The starting design is a nanobody set against a winged helix-turn-helix domain-containing protein from Desulfosarcina.

Target sequence: MQSEPDKKIALKQLRQERRQSIKKATAAMKAQRKTIKAIEASLSNGAATVPEIAVRAGIPTDEALWFIATMKKYGQVVEEGKDGGYYRYTSIHAEAEDKKTGDRP

Starting nanobody, numbered sequentially along the chain: QVQLVESGGGLVQAGGSLRLSCAASGSISNTIAVGWYRQAPGKERELVAAIIGEDELYYADSVKGRFTISRDNAKNTVYLQMNSLKPEDTAVYYCNFLEPDRRYGRPLQIPYWGKGTPVTVSS

The two are predicted to dock like this:
Amino acid sequence: MQSEPDKKIALKQLRQERRQSIKKATAAMKAQRKTIKAIEASLSNGAATVPEIAVRAGIPTDEALWFIATMKKYGQVVEEGKDGGYYRYTSIHAEAEDKKTGDRP
Amino acid sequence: QVQLVESGGGLVQAGGSLRLSCAASGSISNTIAVGWYRQAPGKERELVAAIIGEDELYYADSVKGRFTISRDNAKNTVYLQMNSLKPEDTAVYYCNFLEPDRRYGRPLQIPYWGKGTPVTVSS
């Protein structure tokens, strides 16, 4: 029974810290998902370079580059050749996400 | 968690060269991308060069043909070779690494930033 009040205070502080950490991670995940959806929409009508994607999605070009790099690593986009000094990218369907959560027929 | 330390900055005459290094505290072989940014006084940070995946390269138009990004995965280090330097290249240079965020089963990313290394190019 030693330090029962101290353990209860420590547990409450840990739970509060965990809850704040979860809130921050959830907000970051939602922001990244929103950016990914904007990029996917920018590619719905055909392949584009990163600067074109950035304009269409309304985000800075370096942000578009980083998200395209991430989406390429996970198989959601692929290169379709070059246009000038830039690769053109096209969307490929992510297996379950695109087929299940698309714009709904 | 990855820590990044840049080095190799300093003062150089216009037309000269510098090689920046960015040492990572962990492996860089599985990163989404690595890059160099710069920020001049009173200006926003701009992406200067990047390696995407294994070998896809990006350069800002203002540095094409003068700067070369490279990496050595065995040393966990990224380099920026800067040739034909101009006073306009004066800035603090930051490396950044982009790692996958695998916590949620989605293609998310975690950026890491170095503290910066100053470069001054005198006329």

Binder residues A33, Y37, L47, A50 and L98 surround W66 on a target helix. CDR2 reaches the target's strands, while CDR3 extends toward target M29 and Q32. Every structure and effect described here comes from computational prediction, not measurement. Each trial alters the working design, the best one so far.

Binder Y58, in CDR2, rests against target L65 and Y86. Could you let me know whether Y58L is likely to hurt the interaction?

Prediction: Yes, it likely hurts badly, and no reliable pose emerges. Leucine may be too small to replace the ring between these two side chains.

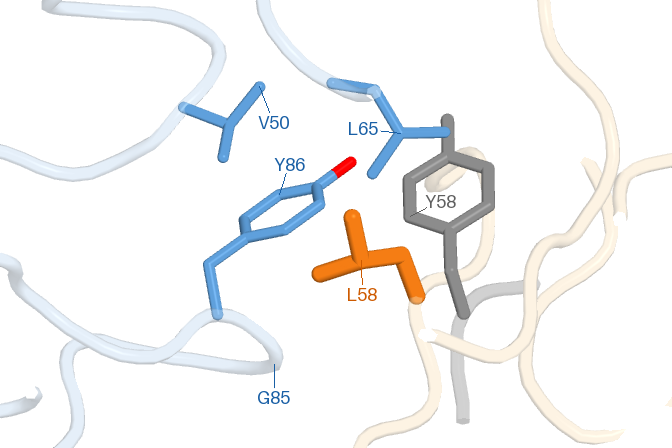
Y58L near target L65 and Y86, with the old side chain gray, the new one orange and target residues blue. Dashes in these pictures mark polar contacts in a single prediction; the text counts only contacts that most of the models share.

Binder A33 touches target W66, while binder E56 forms a salt bridge with target K72 and a hydrogen bond with Y89. How does binding shift, if at all, with A33R/E56W?

Prediction: It shifts sharply downward, leaving the binder's placement uncertain. Arginine could crowd target W66 and tryptophan gives up the acidic group, but their effects cannot be separated.

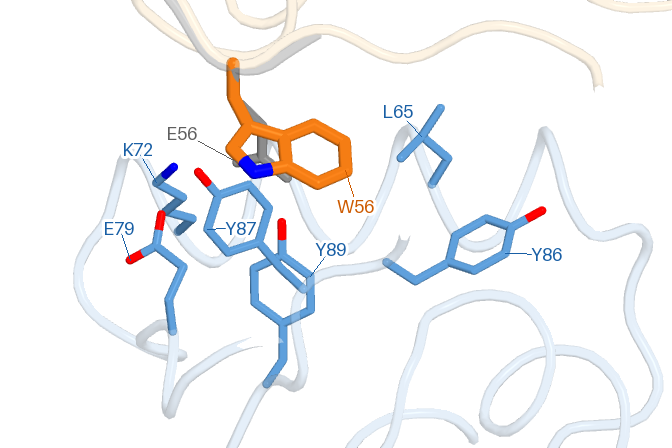
E56W, laid onto the earlier pose, near target K72, Y87 and Y89.

Binder I32 contacts target A69, T70 and K73, binder A33 meets target W66, and binder R102 lies near the similarly charged target K73. Would I32V/A33G/R102L hurt binding?

Prediction: Yes, it is expected to hurt. V32 loses target T70, G33 only grazes target W66, and L102 brushes target Y74. Thinner CDR1 packing is a plausible cause.

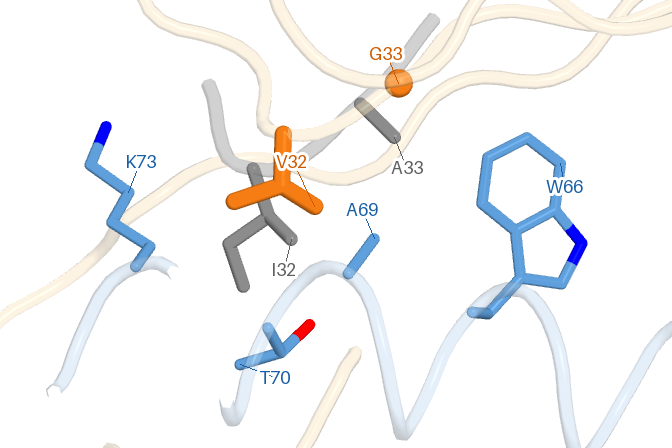
I32V and A33G beside target W66, A69, T70 and K73.

Binder Q109, in CDR3, hydrogen-bonds to target T70 and, through backbone, to Q32, and lies against target F67. Is Q109I likely to weaken the interaction?

Prediction: Yes, it likely does, and the pose becomes unreliable. Isoleucine's side chain cannot hydrogen-bond, which suggests that the polar link to target T70 matters.

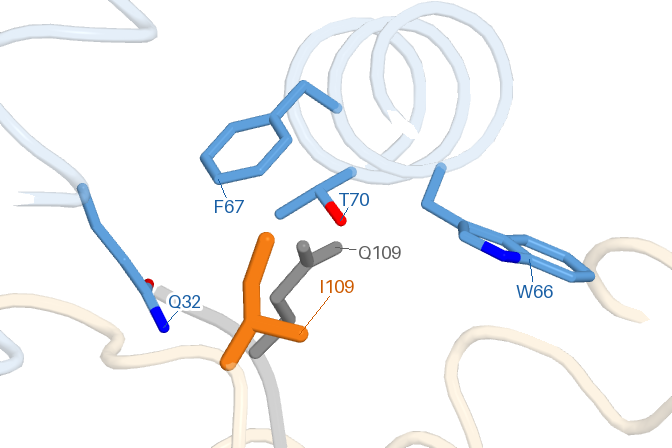
Q109I among target Q32, W66, F67 and T70.

How does binding shift with I32M, at the binder position lying against target A69, T70 and K73?

Prediction: It shifts downward, with no dependable pose to inspect. A compact, branched side chain may fit this helix surface better than long, flexible methionine.

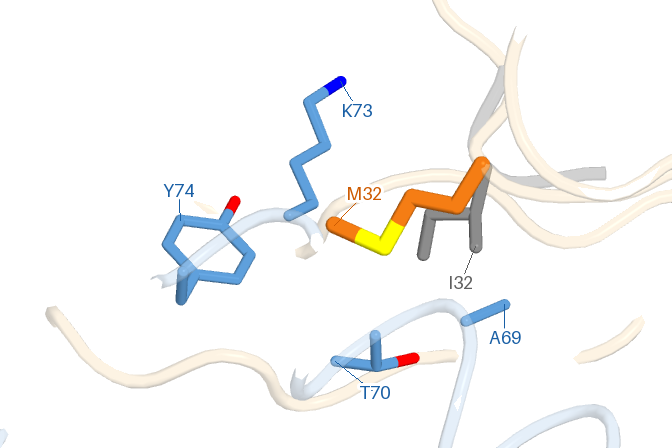
I32M beside target A69, T70 and K73.

Binder A33 sits against target W66, and binder Y104 against target M29. Would A33S/Y104D hurt how the nanobody sticks?

Prediction: Yes, it is expected to hurt greatly, and the binder cannot be placed with confidence. Both mutations put more polar groups against hydrophobic side chains, so either could be responsible.

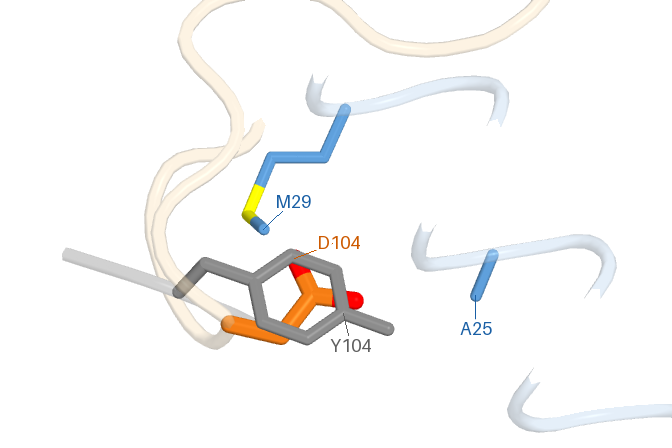
Y104D, laid onto the earlier pose, near target A25 and M29.

Binder P111, in CDR3, has no consistent contact with the target. Could you tell me whether P111H is likely to hurt?

Prediction: No, it should actually help. H111 joins the residues around target W66, probably because its ring reaches a surface that proline cannot. P111H enters the working design.

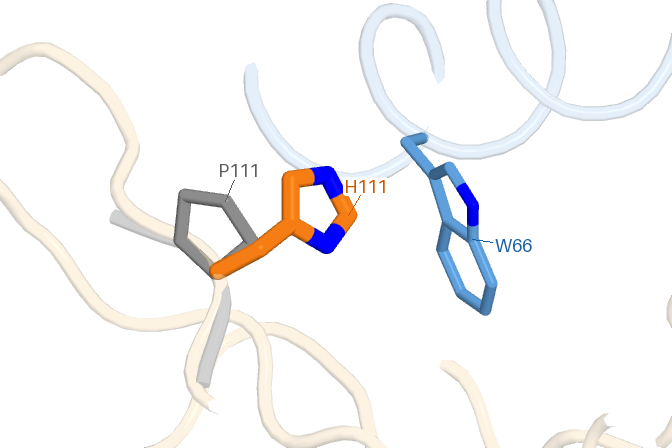
P111H beside target W66.

Binder L98 lies against target W66, and binder P100 skims target K73 and Y74. Which way, if any, does binding move with L98K/P100R?

Prediction: It moves far downward, and no convincing pose is found. Burying positive charge beside the tryptophan, or bringing it near target K73, may be costly.

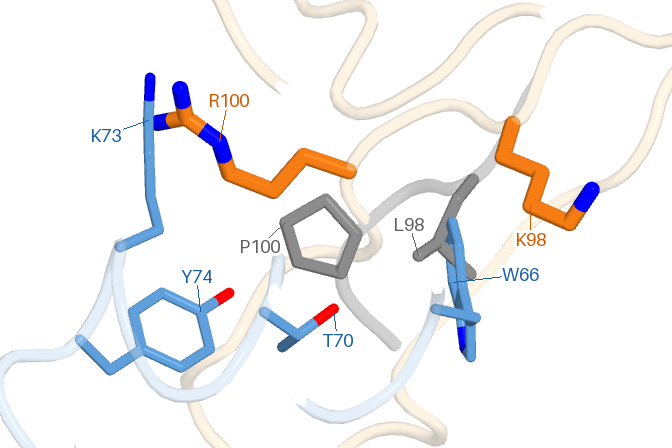
L98K and P100R near target W66, K73 and Y74.

Binder A50 and L98 both touch target W66, while binder R106 is near the positive target R33. Would A50D/L98F/R106K hurt binding?

Prediction: Yes, a large loss is expected, with no settled pose. R106K preserves the charge, so the likelier causes are an acid or a bulkier ring beside target W66, though neither is tested alone.

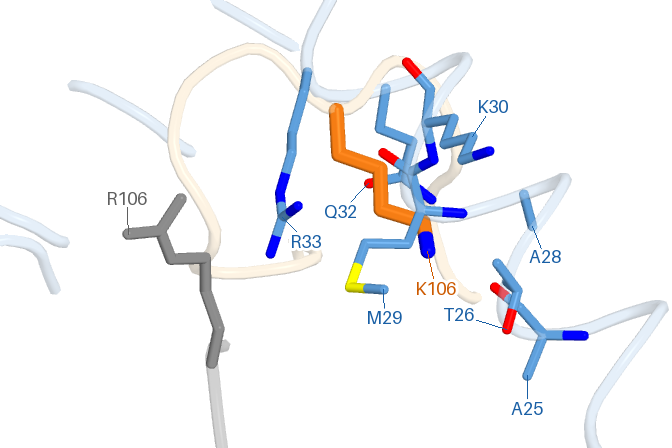
R106K, laid onto the earlier pose, near target M29, Q32 and R33.

Binder I32 contacts target A69, T70 and K73, binder R106 neighbours target R33, and binder P107 rests on target Y74. Is I32V/R106F/P107Y likely to harm the interaction?

Prediction: No, it should help. V32 keeps target A69 and K73, F106 meets target Y74 and Q76, and Y107 touches target I36 and makes a backbone hydrogen bond to Q32. In CDR2, D55 and E56 gain hydrogen bonds to target Y87, while E56 loses its salt bridge. Trading charge repulsion for aromatic packing may explain the gain, but no single mutation can be credited. All three carry forward.

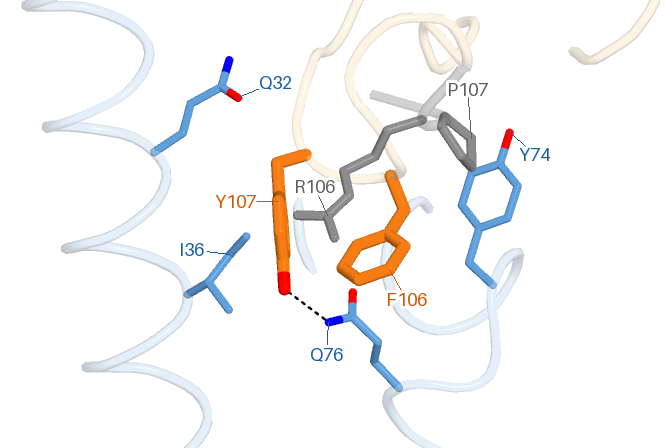
R106F and P107Y near target Q32, I36, Y74 and Q76, with the old binder laid onto the new pose.

Binder P100 now touches target Y74, and binder Y107 contacts target Q32 and I36. How does binding shift with P100I/Y107P?

Prediction: It shifts upward. I100 and the restored P107 both lie against target T70 and Y74, and P107 keeps the backbone bond to target Q32. Binder F106 moves over to target M29, and binder N30 gains a hydrogen bond to target Y74. Fuller packing around that tyrosine may be the reason. The working design takes both mutations.

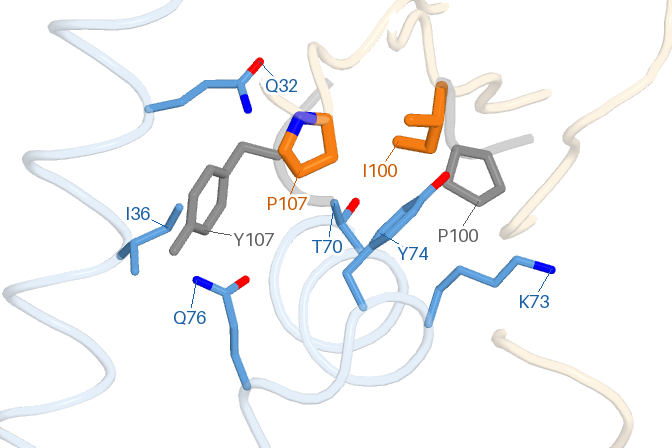
P100I and Y107P near target Q32, I36, T70 and Y74.

Binder R103, in CDR3, makes no lasting target contact. Would R103F hurt how the binder sticks?

Prediction: No, there is likely no real effect. F103 reaches target A25, T26 and M29, but binder Y104 loses target A25, so the changes may cancel. The mutation is not kept.

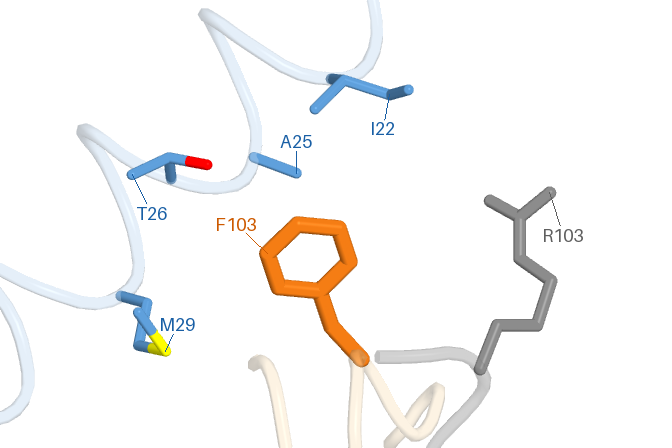
R103F beside target A25, T26 and M29.

Binder L57, in CDR2, only brushes target G85 and Y86. Could you say whether L57M is likely to hurt?

Prediction: No, the interaction probably stays about the same. M57 hardly reaches target Y86, as suits a peripheral position. The working design keeps leucine.

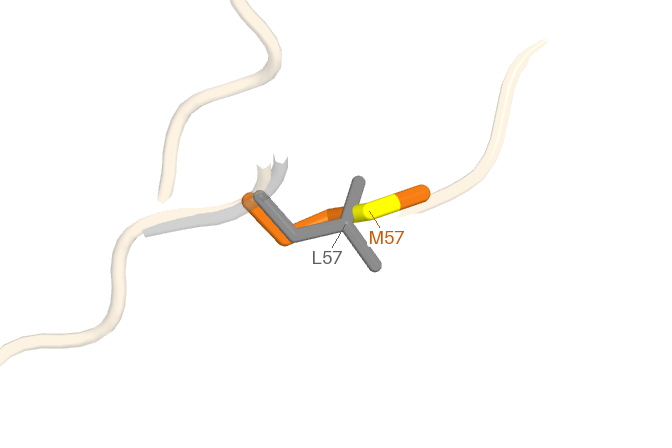
L57M, with no target residue close enough to be drawn.

Binder E56 hydrogen-bonds to target Y89 and the backbone of Y87, and binder L98 contacts target W66. How does binding respond to E56K/L98F?

Prediction: It drops steeply. K56 forms a salt bridge with target E79, but sits near the positive target K72 and loses the backbone bond. Binder D55 also loses its bond to target Y87, while F98 still touches target W66. The disturbed polar network may be to blame, though extra bulk at 98 could contribute.

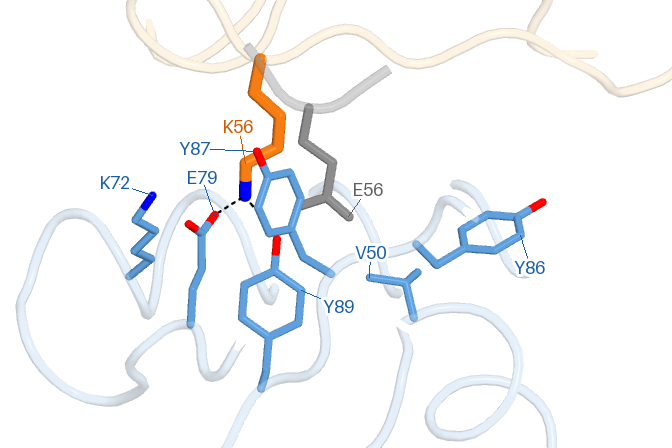
E56K among target K72, E79, Y87 and Y89.

Binder L57 grazes target G85 and Y86, and binder R102 now leans on target Y74. Would L57M/R102L hurt binding?

Prediction: No, little change is expected. M57 stays marginal and L102 keeps the contact with target Y74, suggesting that this contact needs no charge. Neither is kept.

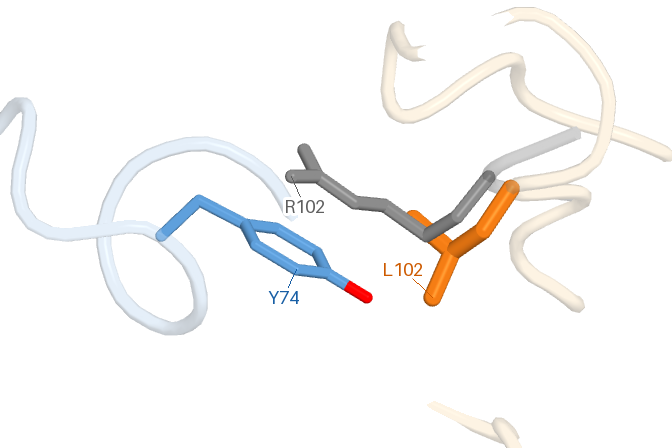
R102L beside target Y74.

Binder I100 covers target T70 and Y74, binder R102 also meets that tyrosine, and binder Y104 lies on target A25 and M29. Is I100V/R102L/Y104G likely to hurt?

Prediction: Yes, it likely hurts. V100 and L102 keep their partners, but G104 has no stable contact. Binder P107 loses its bond to target Q32, and binder L108 leaves target A25. Glycine may both remove packing and loosen the loop, although it is not tested alone.

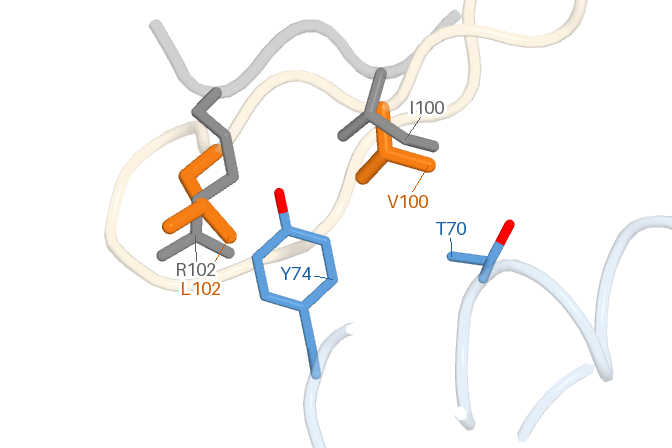
I100V and R102L near target T70 and Y74.

How does binding shift, if at all, with R102L alone, where the binder's arginine rests on target Y74?

Prediction: It does not shift appreciably. Leucine touches the same ring, which points to I100V, Y104G or the combination as the source of the previous loss. The working design retains R102.

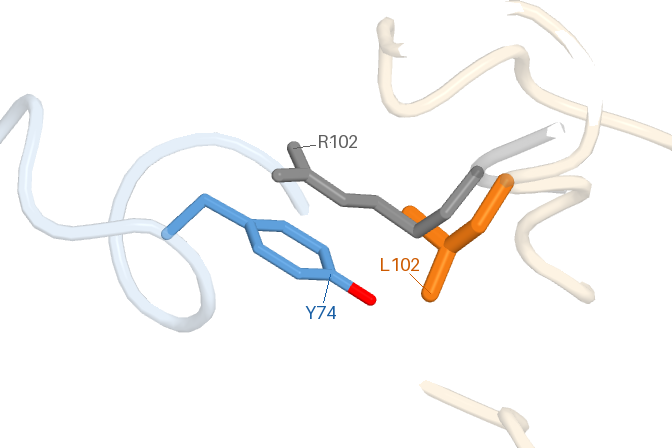
R102L next to target Y74.

The best design overall carries I32V/P100I/R106F/P111H. It is predicted to bind far better than the starting nanobody, with a confidently modelled interface.

Final sequence: QVQLVESGGGLVQAGGSLRLSCAASGSISNTVAVGWYRQAPGKERELVAAIIGEDELYYADSVKGRFTISRDNAKNTVYLQMNSLKPEDTAVYYCNFLEIDRRYGFPLQIHYWGKGTPVTVSS

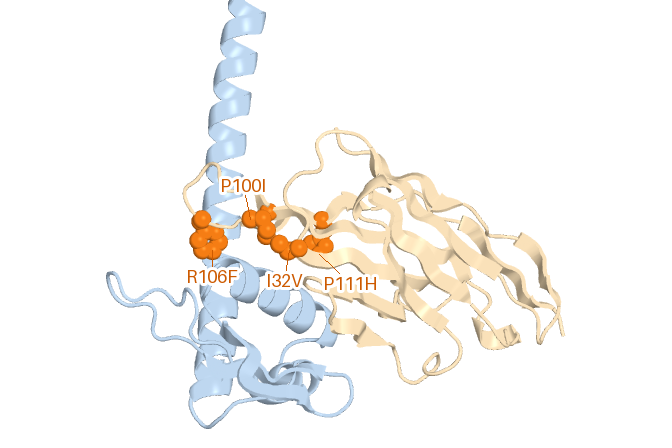
The final complex, with the target pale blue, the binder pale orange and side chains that differ from the start as orange spheres.

What does this target want from a binder?

The predictions favor a close, largely hydrophobic enclosure for target W66: small binder residues at 33 and 50, with Y37, L47, I52, L98 and H111 around them. Of the retained mutations, only P111H shows a predicted benefit in isolation.

Along the same target helix, they favor branched hydrophobic side chains at binder 32 and 100, together with P107 and a hydrogen-bonding Q109. Binder Y104, F106 and L108 cover target M29. Toward the target's strands, the favored arrangement is an aromatic Y58, with binder D55 and E56 bonding to target Y87 and E56 also to target Y89. Binder positions 57, 102 and 103 tolerate the hydrophobic replacements tried, without predicted gain.

The predictions argue against leucine at binder 58, methionine at 32 and isoleucine at 109. Less certainly, because these mutations come in groups, they disfavor charge or added bulk at 33, 50 and 98, replacing the acid at 56, and removing the ring at 104.